# Editing an antibody against an AlpA family transcriptional regulator

The target, an AlpA family transcriptional regulator from Roseobacteraceae: MPDVPKLISVKETANLLSVSRATLYRIQKRDPRFPEPLHLSPGCVRWRADQISAYIKVLTPAEKCTEAD

The starting antibody Fv, numbered sequentially along each chain: VH: QVQLVQSGAEVKKPGASVKVSCRASGYTSPIQYFSWVRQAPGQGLEWMGWILTFLGITDYSQKLQGRVTMTTDTSTNTVYMELRTLQSDDTAVYYCARIKSFLILLRLILDMDVWGQGTTVTVSS VL: DVVMTQSPLSLPVTLGQPASISCRSSQSLLLSEGNTLLNWFQQGPGQSPRRLIYKASNRASGVPDRFSGSGSGTDFTLKISRVEAEDVGVYYCMQNLLSPRTFGGGTKVEIK

A model of the two together, with the target as the first chain:
Amino acid sequence: MPDVPKLISVKETANLLSVSRATLYRIQKRDPRFPEPLHLSPGCVRWRADQISAYIKVLTPAEKCTEAD
Amino acid sequence: QVQLVQSGAEVKKPGASVKVSCRASGYTSPIQYFSWVRQAPGQGLEWMGWILTFLGITDYSQKLQGRVTMTTDTSTNTVYMELRTLQSDDTAVYYCARIKSFLILLRLILDMDVWGQGTTVTVSS
Amino acid sequence: DVVMTQSPLSLPVTLGQPASISCRSSQSLLLSEGNTLLNWFQQGPGQSPRRLIYKASNRASGVPDRFSGSGSGTDFTLKISRVEAEDVGVYYCMQNLLSPRTFGGGTKVEIK
């Protein structure tokens, strides 16, 4: 049961990273580890959700994800 | 017992720049994210942006884009906020805050949990 | 941007009595069940803010149990069950879901 990769929009991607859309484009330009987008058509840009997920784990500090202090 | 200690008060003329520092102590894991928030006299809180230190990624409020720069010195666990082209309405107390990051359903959540004492910046002609 | 609206602007209370502060967001702050990204901060006179409540209803470390937060979606409440003298100050809600982060206008709690 390999899943078809879920594709997410520019807005969804920025929201997952907790940044503005402008910042998302700056990350894309400056960090070679950032996943390459898919250009499905002119003006239609998407990312694979699994690749963005892997990238977000790089941004998380050594501390575990926690709900409280 | 993380503490954030900010640089002292500043008085500036319109058109100048100010650079406020914020140093973390309390010997936790290296702090990766910092935010800046300001408060004009008698007013509420205004988010200015944050910085992810090890990649130098910043997310600034649109209002301040082009005038604000946030930088870090990881060797001293210090962050800086520079605000250029100061105007009288930039008079405020400027706070730094540590951000604790975590994931909920693969979404990065950035939560301000420790605040500095604030730095008063006065811009007067 | 998400607009955060607090009421009342000023809240005079009697020592030992309850207090209730409202916050409304222009968009839902619900991320998932049990995860509503609304924070409350307290700022005493002449002091920096401190976090009181995160994710709408969770008290931050060191916050007395007389403080409680509730709400989901767009309507939120901070309650103080019995106001003490050290509770005076301004209380702010903040949405933590979308960039940019935005605060409510504040509610000043004072002892009458």

Every structure and effect here comes from prediction, not measurement.

## Light-chain Arg101→His

What does Arg101→His do in CDR-L3? The mutant scores about level with the starting design, which remains the incumbent. Arginine hydrogen-bonds to the target's Ser18, whereas histidine only grazes it, and light-chain Arg51 loses its salt bridge to target Asp69. Neither link seems essential.

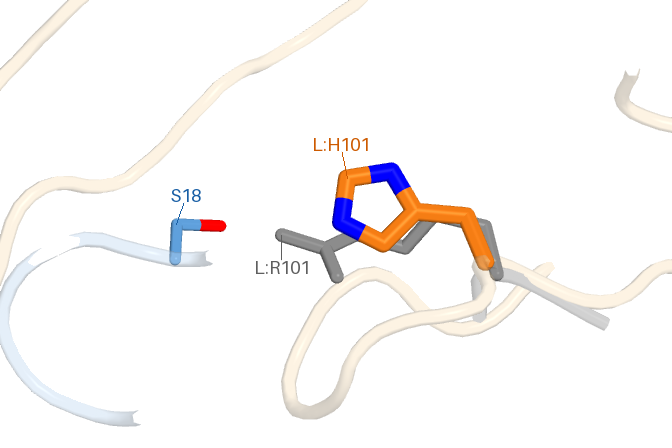
Light-chain Arg101→His beside Ser18, with the old side chain gray, the new one orange and target residues blue. These views use one predicted model apiece and draw its polar contacts as dashes; some don't hold up in repeat predictions, and the text doesn't count them.

## Heavy-chain Thr58→Gly

Does Thr58→Gly matter in CDR-H2? It comes out ahead in the prediction and is kept. The backbone hydrogen bond moves from target Thr23 to Arg26. Heavy-chain Phe54 gains packing on target Leu59, while heavy-chain Leu55 meets Ile27 and bonds to Arg30, though light-chain Ser99 loses its packing on Val19. Glycine's flexibility may let the loop settle closer.

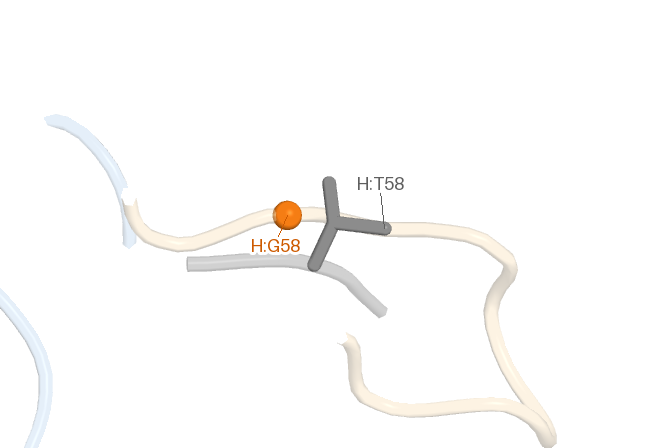
Heavy-chain Thr58→Gly, with no target residue near enough to draw.

## Heavy-chain Asp59→Leu

And Asp59→Leu, next door? It scores far below the incumbent, with no reliable docking. Aspartate packs against target Val19 and Thr23 and hydrogen-bonds to Ser20 and Thr23. Leucine's side chain cannot accept hydrogen bonds, which probably explains the fall.

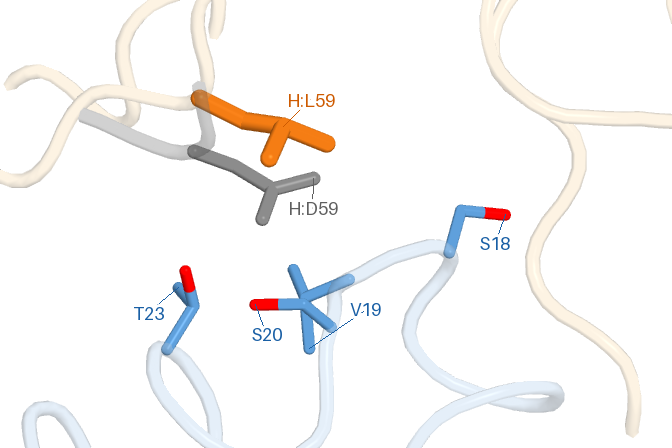
Heavy-chain Asp59→Leu with target Ser18, Val19, Ser20 and Thr23.

## Heavy-chain Phe54→Leu, Phe102→Tyr and Asp111→Arg

How do Phe54→Leu, Phe102→Tyr and Asp111→Arg fare together? The calculation favors this mutant, making it the incumbent. Leu54 still packs on target Leu59. In CDR-H3, two previously unengaged positions reach the target's tail: Tyr102 lies against Glu67, and Arg111 bonds to Glu67's backbone and forms a salt bridge with Asp69. Positive charge plausibly suits this acidic stretch, but no edit can be credited alone.

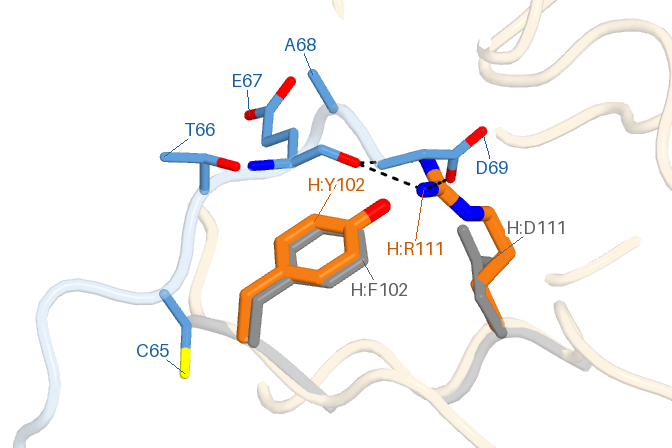
Heavy-chain Phe102→Tyr and Asp111→Arg with target residues Cys65 through Asp69.

## Heavy-chain Leu106→Ser

What comes of Leu106→Ser in CDR-H3? The prediction hardly moves, and the incumbent stays. Leucine brushes target Leu16, Ser53 and Ile56, while serine hydrogen-bonds to Ser53, apparently an even trade.

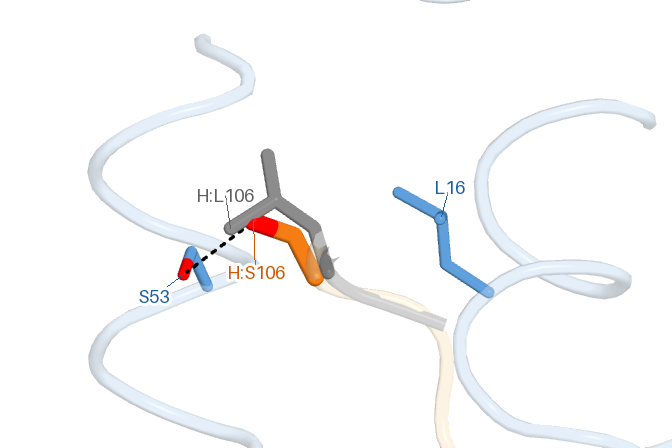
Heavy-chain Leu106→Ser near target Leu16 and Ser53.

## Heavy-chain Ile104→Glu

What about Ile104→Glu in the same loop? This mutant is a poorer predicted binder. Isoleucine lightly touches target Glu67, but glutamate finds no lasting partner, perhaps repelled by the acidic tail. Heavy-chain Tyr33 also loses its packing on target Thr60, and heavy-chain Lys100 its bond to Ala68.

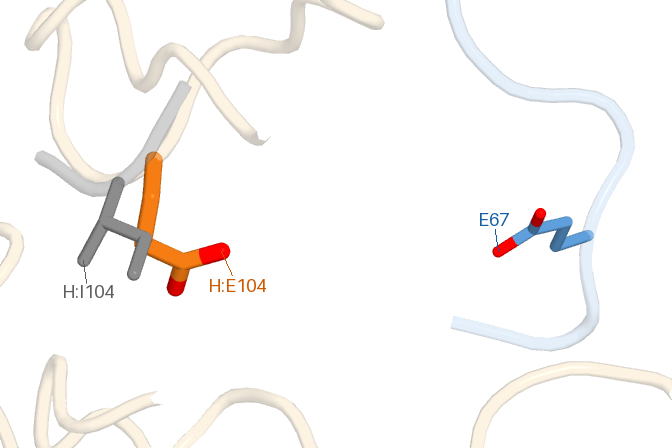
Heavy-chain Ile104→Glu near target Glu67.

## Heavy-chain Ile57→Asp and Tyr102→His, light-chain Ser61→Thr

Where do Ile57→Asp, Tyr102→His and Ser61→Thr lead? The mutant comes out far behind, without a dependable pose. In the incumbent, Ile57 packs on target Ile27 and Arg30, Tyr102 on Glu67, and Ser61 bonds to Asp69. Placing a charge against Ile27 could be costly, though the effects cannot be separated.

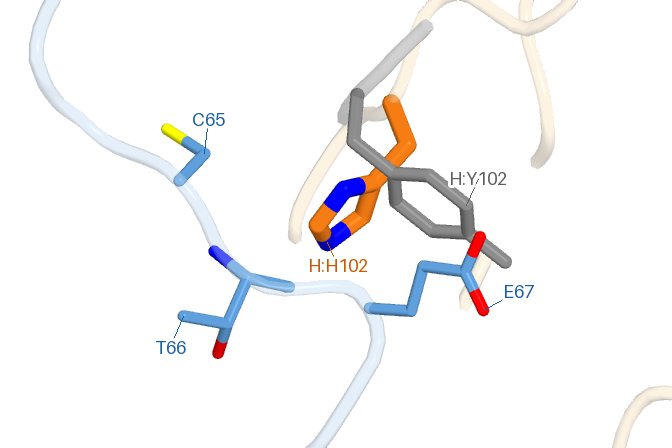
Heavy-chain Tyr102→His, laid onto the earlier pose, with target Cys65, Thr66 and Glu67.

## Heavy-chain Ile57→Tyr, Lys100→Leu and Tyr102→Lys

Suppose instead we make Ile57→Tyr, Lys100→Leu and Tyr102→Lys? The calculation strongly disfavors them and cannot place the antibody confidently. Tyrosine may crowd target Ile27 and Arg30, leucine cannot reproduce Lys100's bond to the backbone of Ala68, and the ring against Glu67 is gone. Any of these might contribute.

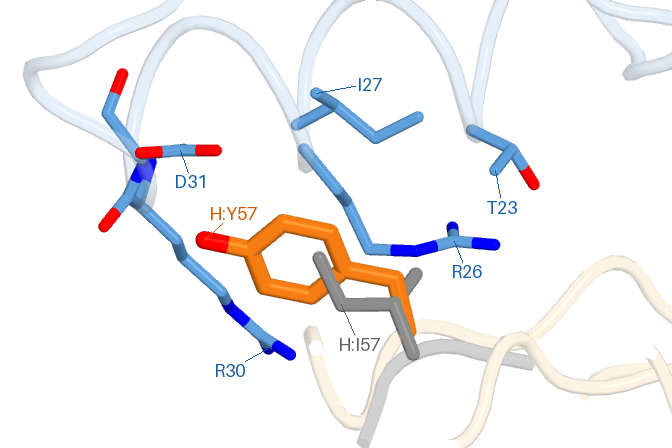
Heavy-chain Ile57→Tyr with target Thr23, Arg26, Ile27, Arg30 and Asp31.

## Heavy-chain Tyr102→Asn and Leu110→Tyr, light-chain Ser99→His

What follows from Tyr102→Asn, Leu110→Tyr and Ser99→His? The mutant scores well below the incumbent, its position uncertain. Leu110 had packed on target Ser18, and Ser99 had skimmed Val19 and Ser20. Larger rings may not fit there, although losing Tyr102 against Glu67 could also matter.

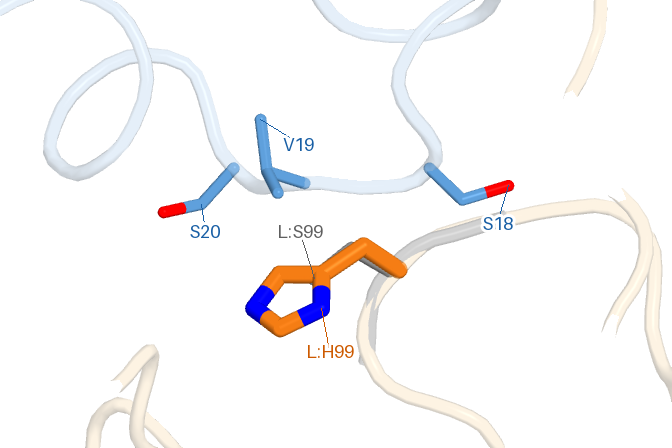
Light-chain Ser99→His, laid onto the earlier pose, with target Ser18, Val19 and Ser20.

## Heavy-chain Ile109→Phe

Does Ile109→Phe make a difference in CDR-H3? It falls behind in the prediction. Both side chains merely graze target Ser18, but heavy-chain Arg111 and light-chain Ser61 lose their links to Asp69. The ring may disturb the loop indirectly.

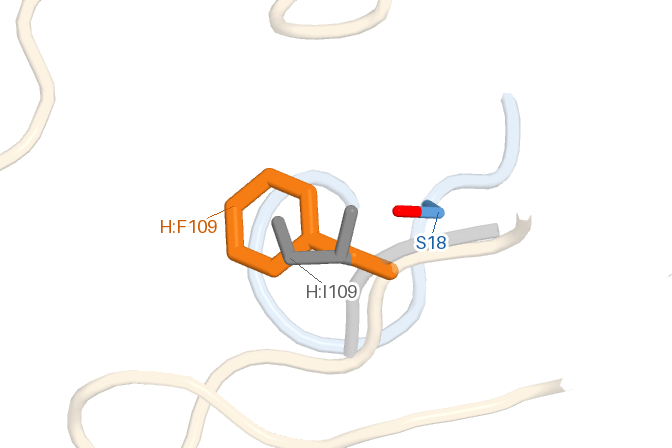
Heavy-chain Ile109→Phe beside target Ser18.

## Heavy-chain Leu55→Glu, Asp59→Thr and Arg107→Lys

How does the calculation treat Leu55→Glu, Asp59→Thr and Arg107→Lys? It disfavors them heavily, finding no trustworthy arrangement. Leu55 had rested on target Ile27, Asp31 and Leu59, a patch likely inhospitable to glutamate. Asp59's bonds to Ser20 and Thr23, and Arg107's hold on Asn15 and Leu16, are also at stake, so the cause is unresolved.

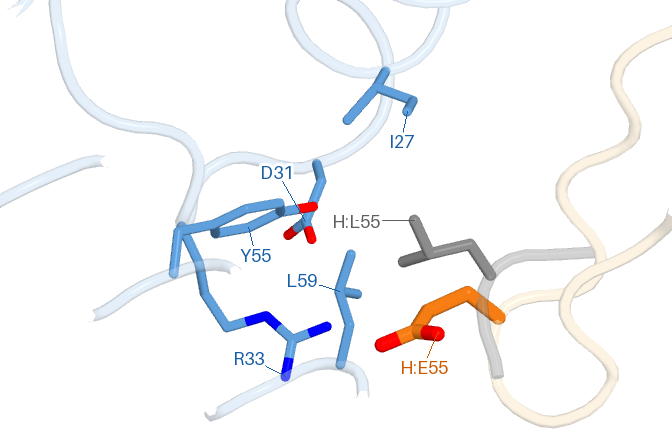
Heavy-chain Leu55→Glu, laid onto the earlier pose, with target Ile27, Asp31, Arg33, Tyr55 and Leu59.

## Heavy-chain Gly58→Thr and Tyr102→Phe, light-chain Ala60→Asp

What if the reversions Gly58→Thr and Tyr102→Phe accompany Ala60→Asp? The mutant is a much poorer predicted binder. It docks differently, with the backbone at 58 bonding to target Lys57 instead of Arg26. Phe102 loses the packing on Glu67, and Asp60 lacks alanine's slight contact with target Asp69. Charge repulsion is one possible contributor.

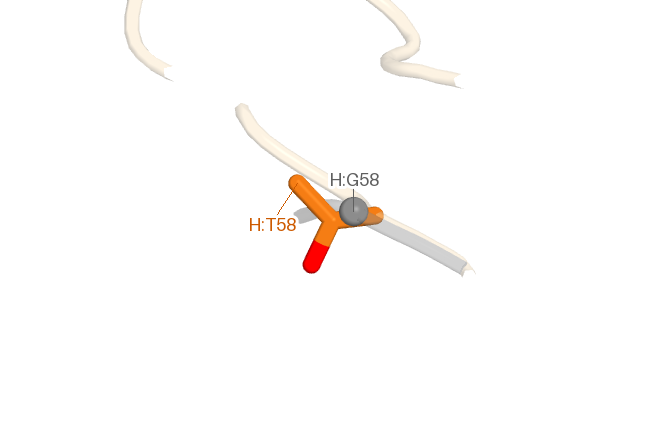
Heavy-chain Gly58→Thr, with the old binder laid onto the new pose and no target residue near enough to draw.

## Heavy-chain Leu52→Pro

What happens with Leu52→Pro in CDR-H2? It comes out far ahead in the prediction and becomes the incumbent. Leucine packs on target Leu59, whereas proline has no consistent contact. The pose shifts, and heavy-chain Gly58, Lys100 and Leu103 let go of target Arg26, Ala68 and Lys57, respectively. These contacts do not explain the gain; proline may stiffen the loop in a useful shape.

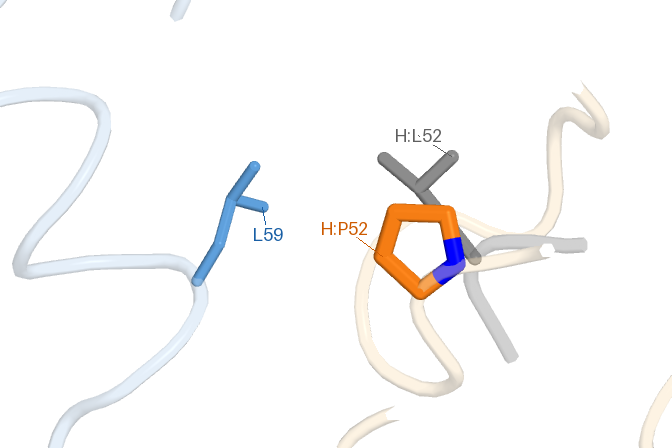
Heavy-chain Leu52→Pro near target Leu59.

## Heavy-chain Lys100→Arg, Leu103→Thr and Arg111→Ser

How about Lys100→Arg, Leu103→Thr and Arg111→Ser, all in CDR-H3? Together they score far below the new incumbent, where none of these positions holds a persistent contact. The pose shifts: Arg100 skims the target's tail, Thr103 brushes Ile56 and Ser111 stays unengaged. Heavy-chain Asp113 now approaches target Glu67, a pairing of like charges that may hurt.

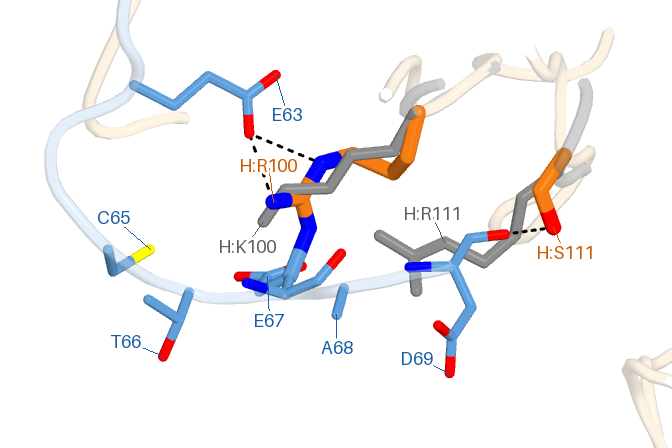
Heavy-chain Lys100→Arg and Arg111→Ser with target Glu63 and Cys65 through Asp69.

## Heavy-chain Ser29→Lys and Asp59→Tyr, light-chain Tyr54→His

What do Ser29→Lys, Asp59→Tyr and Tyr54→His bring? The mutant lands far behind in the prediction, with no convincing pose. None of the replaced residues touches the target consistently in the incumbent, so contacts offer no explanation, though Asp59 is again among those replaced.

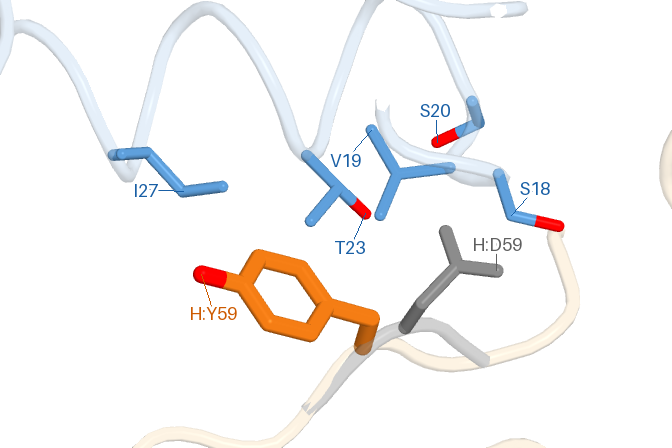
Heavy-chain Asp59→Tyr, laid onto the earlier pose, with target Ser18, Val19, Ser20, Thr23 and Ile27.

## Heavy-chain Leu54→Asp and Tyr102→Phe, light-chain Arg101→Lys

Where do Leu54→Asp, Tyr102→Phe and Arg101→Lys stand? The calculation disfavors the combination. The original residues have no stable contacts, yet Asp54 forms a salt bridge with target Arg33, Phe102 packs on Thr66 and Glu67, and Lys101 bonds to Ser18. Added contacts evidently need not improve a design, and these leave the decline unexplained.

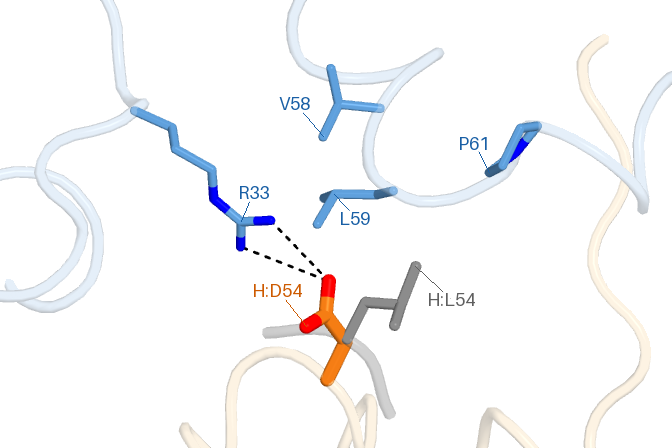
Heavy-chain Leu54→Asp with target Arg33, Val58, Leu59 and Pro61.

## The resulting design

The best design carries heavy-chain Leu52→Pro, Phe54→Leu, Thr58→Gly, Phe102→Tyr and Asp111→Arg, and is a far better predicted binder than the start.

Its sequence: VH: QVQLVQSGAEVKKPGASVKVSCRASGYTSPIQYFSWVRQAPGQGLEWMGWIPTLLGIGDYSQKLQGRVTMTTDTSTNTVYMELRTLQSDDTAVYYCARIKSYLILLRLILRMDVWGQGTTVTVSS VL: DVVMTQSPLSLPVTLGQPASISCRSSQSLLLSEGNTLLNWFQQGPGQSPRRLIYKASNRASGVPDRFSGSGSGTDFTLKISRVEAEDVGVYYCMQNLLSPRTFGGGTKVEIK

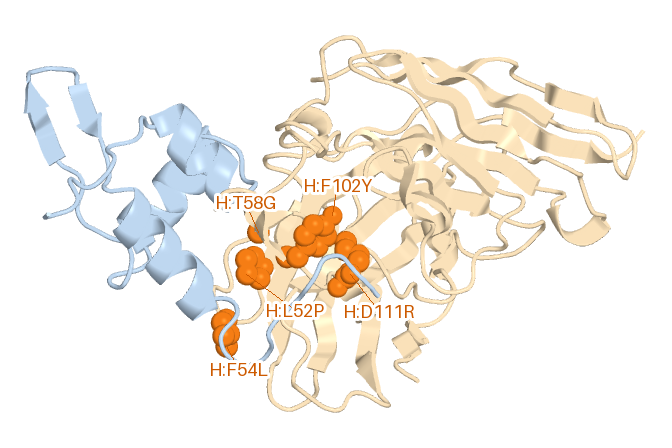
The whole final complex, with the target pale blue, the binder pale orange and side chains differing from the start as orange spheres.

## What this target wants

The final interface is confidently predicted and lies at the target's helical Leu16, Leu17 and Ile56. Its firm contact is heavy-chain Leu108 against Leu17, suggesting that the predictions favor a hydrophobic side chain here, although Leu108 is never varied.

In the heavy chain, they also favor proline at 52 and glycine at 58, perhaps for loop shape, and Leu54, Tyr102 and Arg111 as a set. Asp59 looks worth keeping: every mutant replacing it scores far lower, though only leucine is tested alone and its contacts fade in the final pose.

The predictions disfavor glutamate at heavy-chain 104, near the acidic tail, and phenylalanine at 109. More tentatively, since these edits come in groups, they argue against acids at heavy-chain 55 and 57, which face target Ile27 in earlier poses.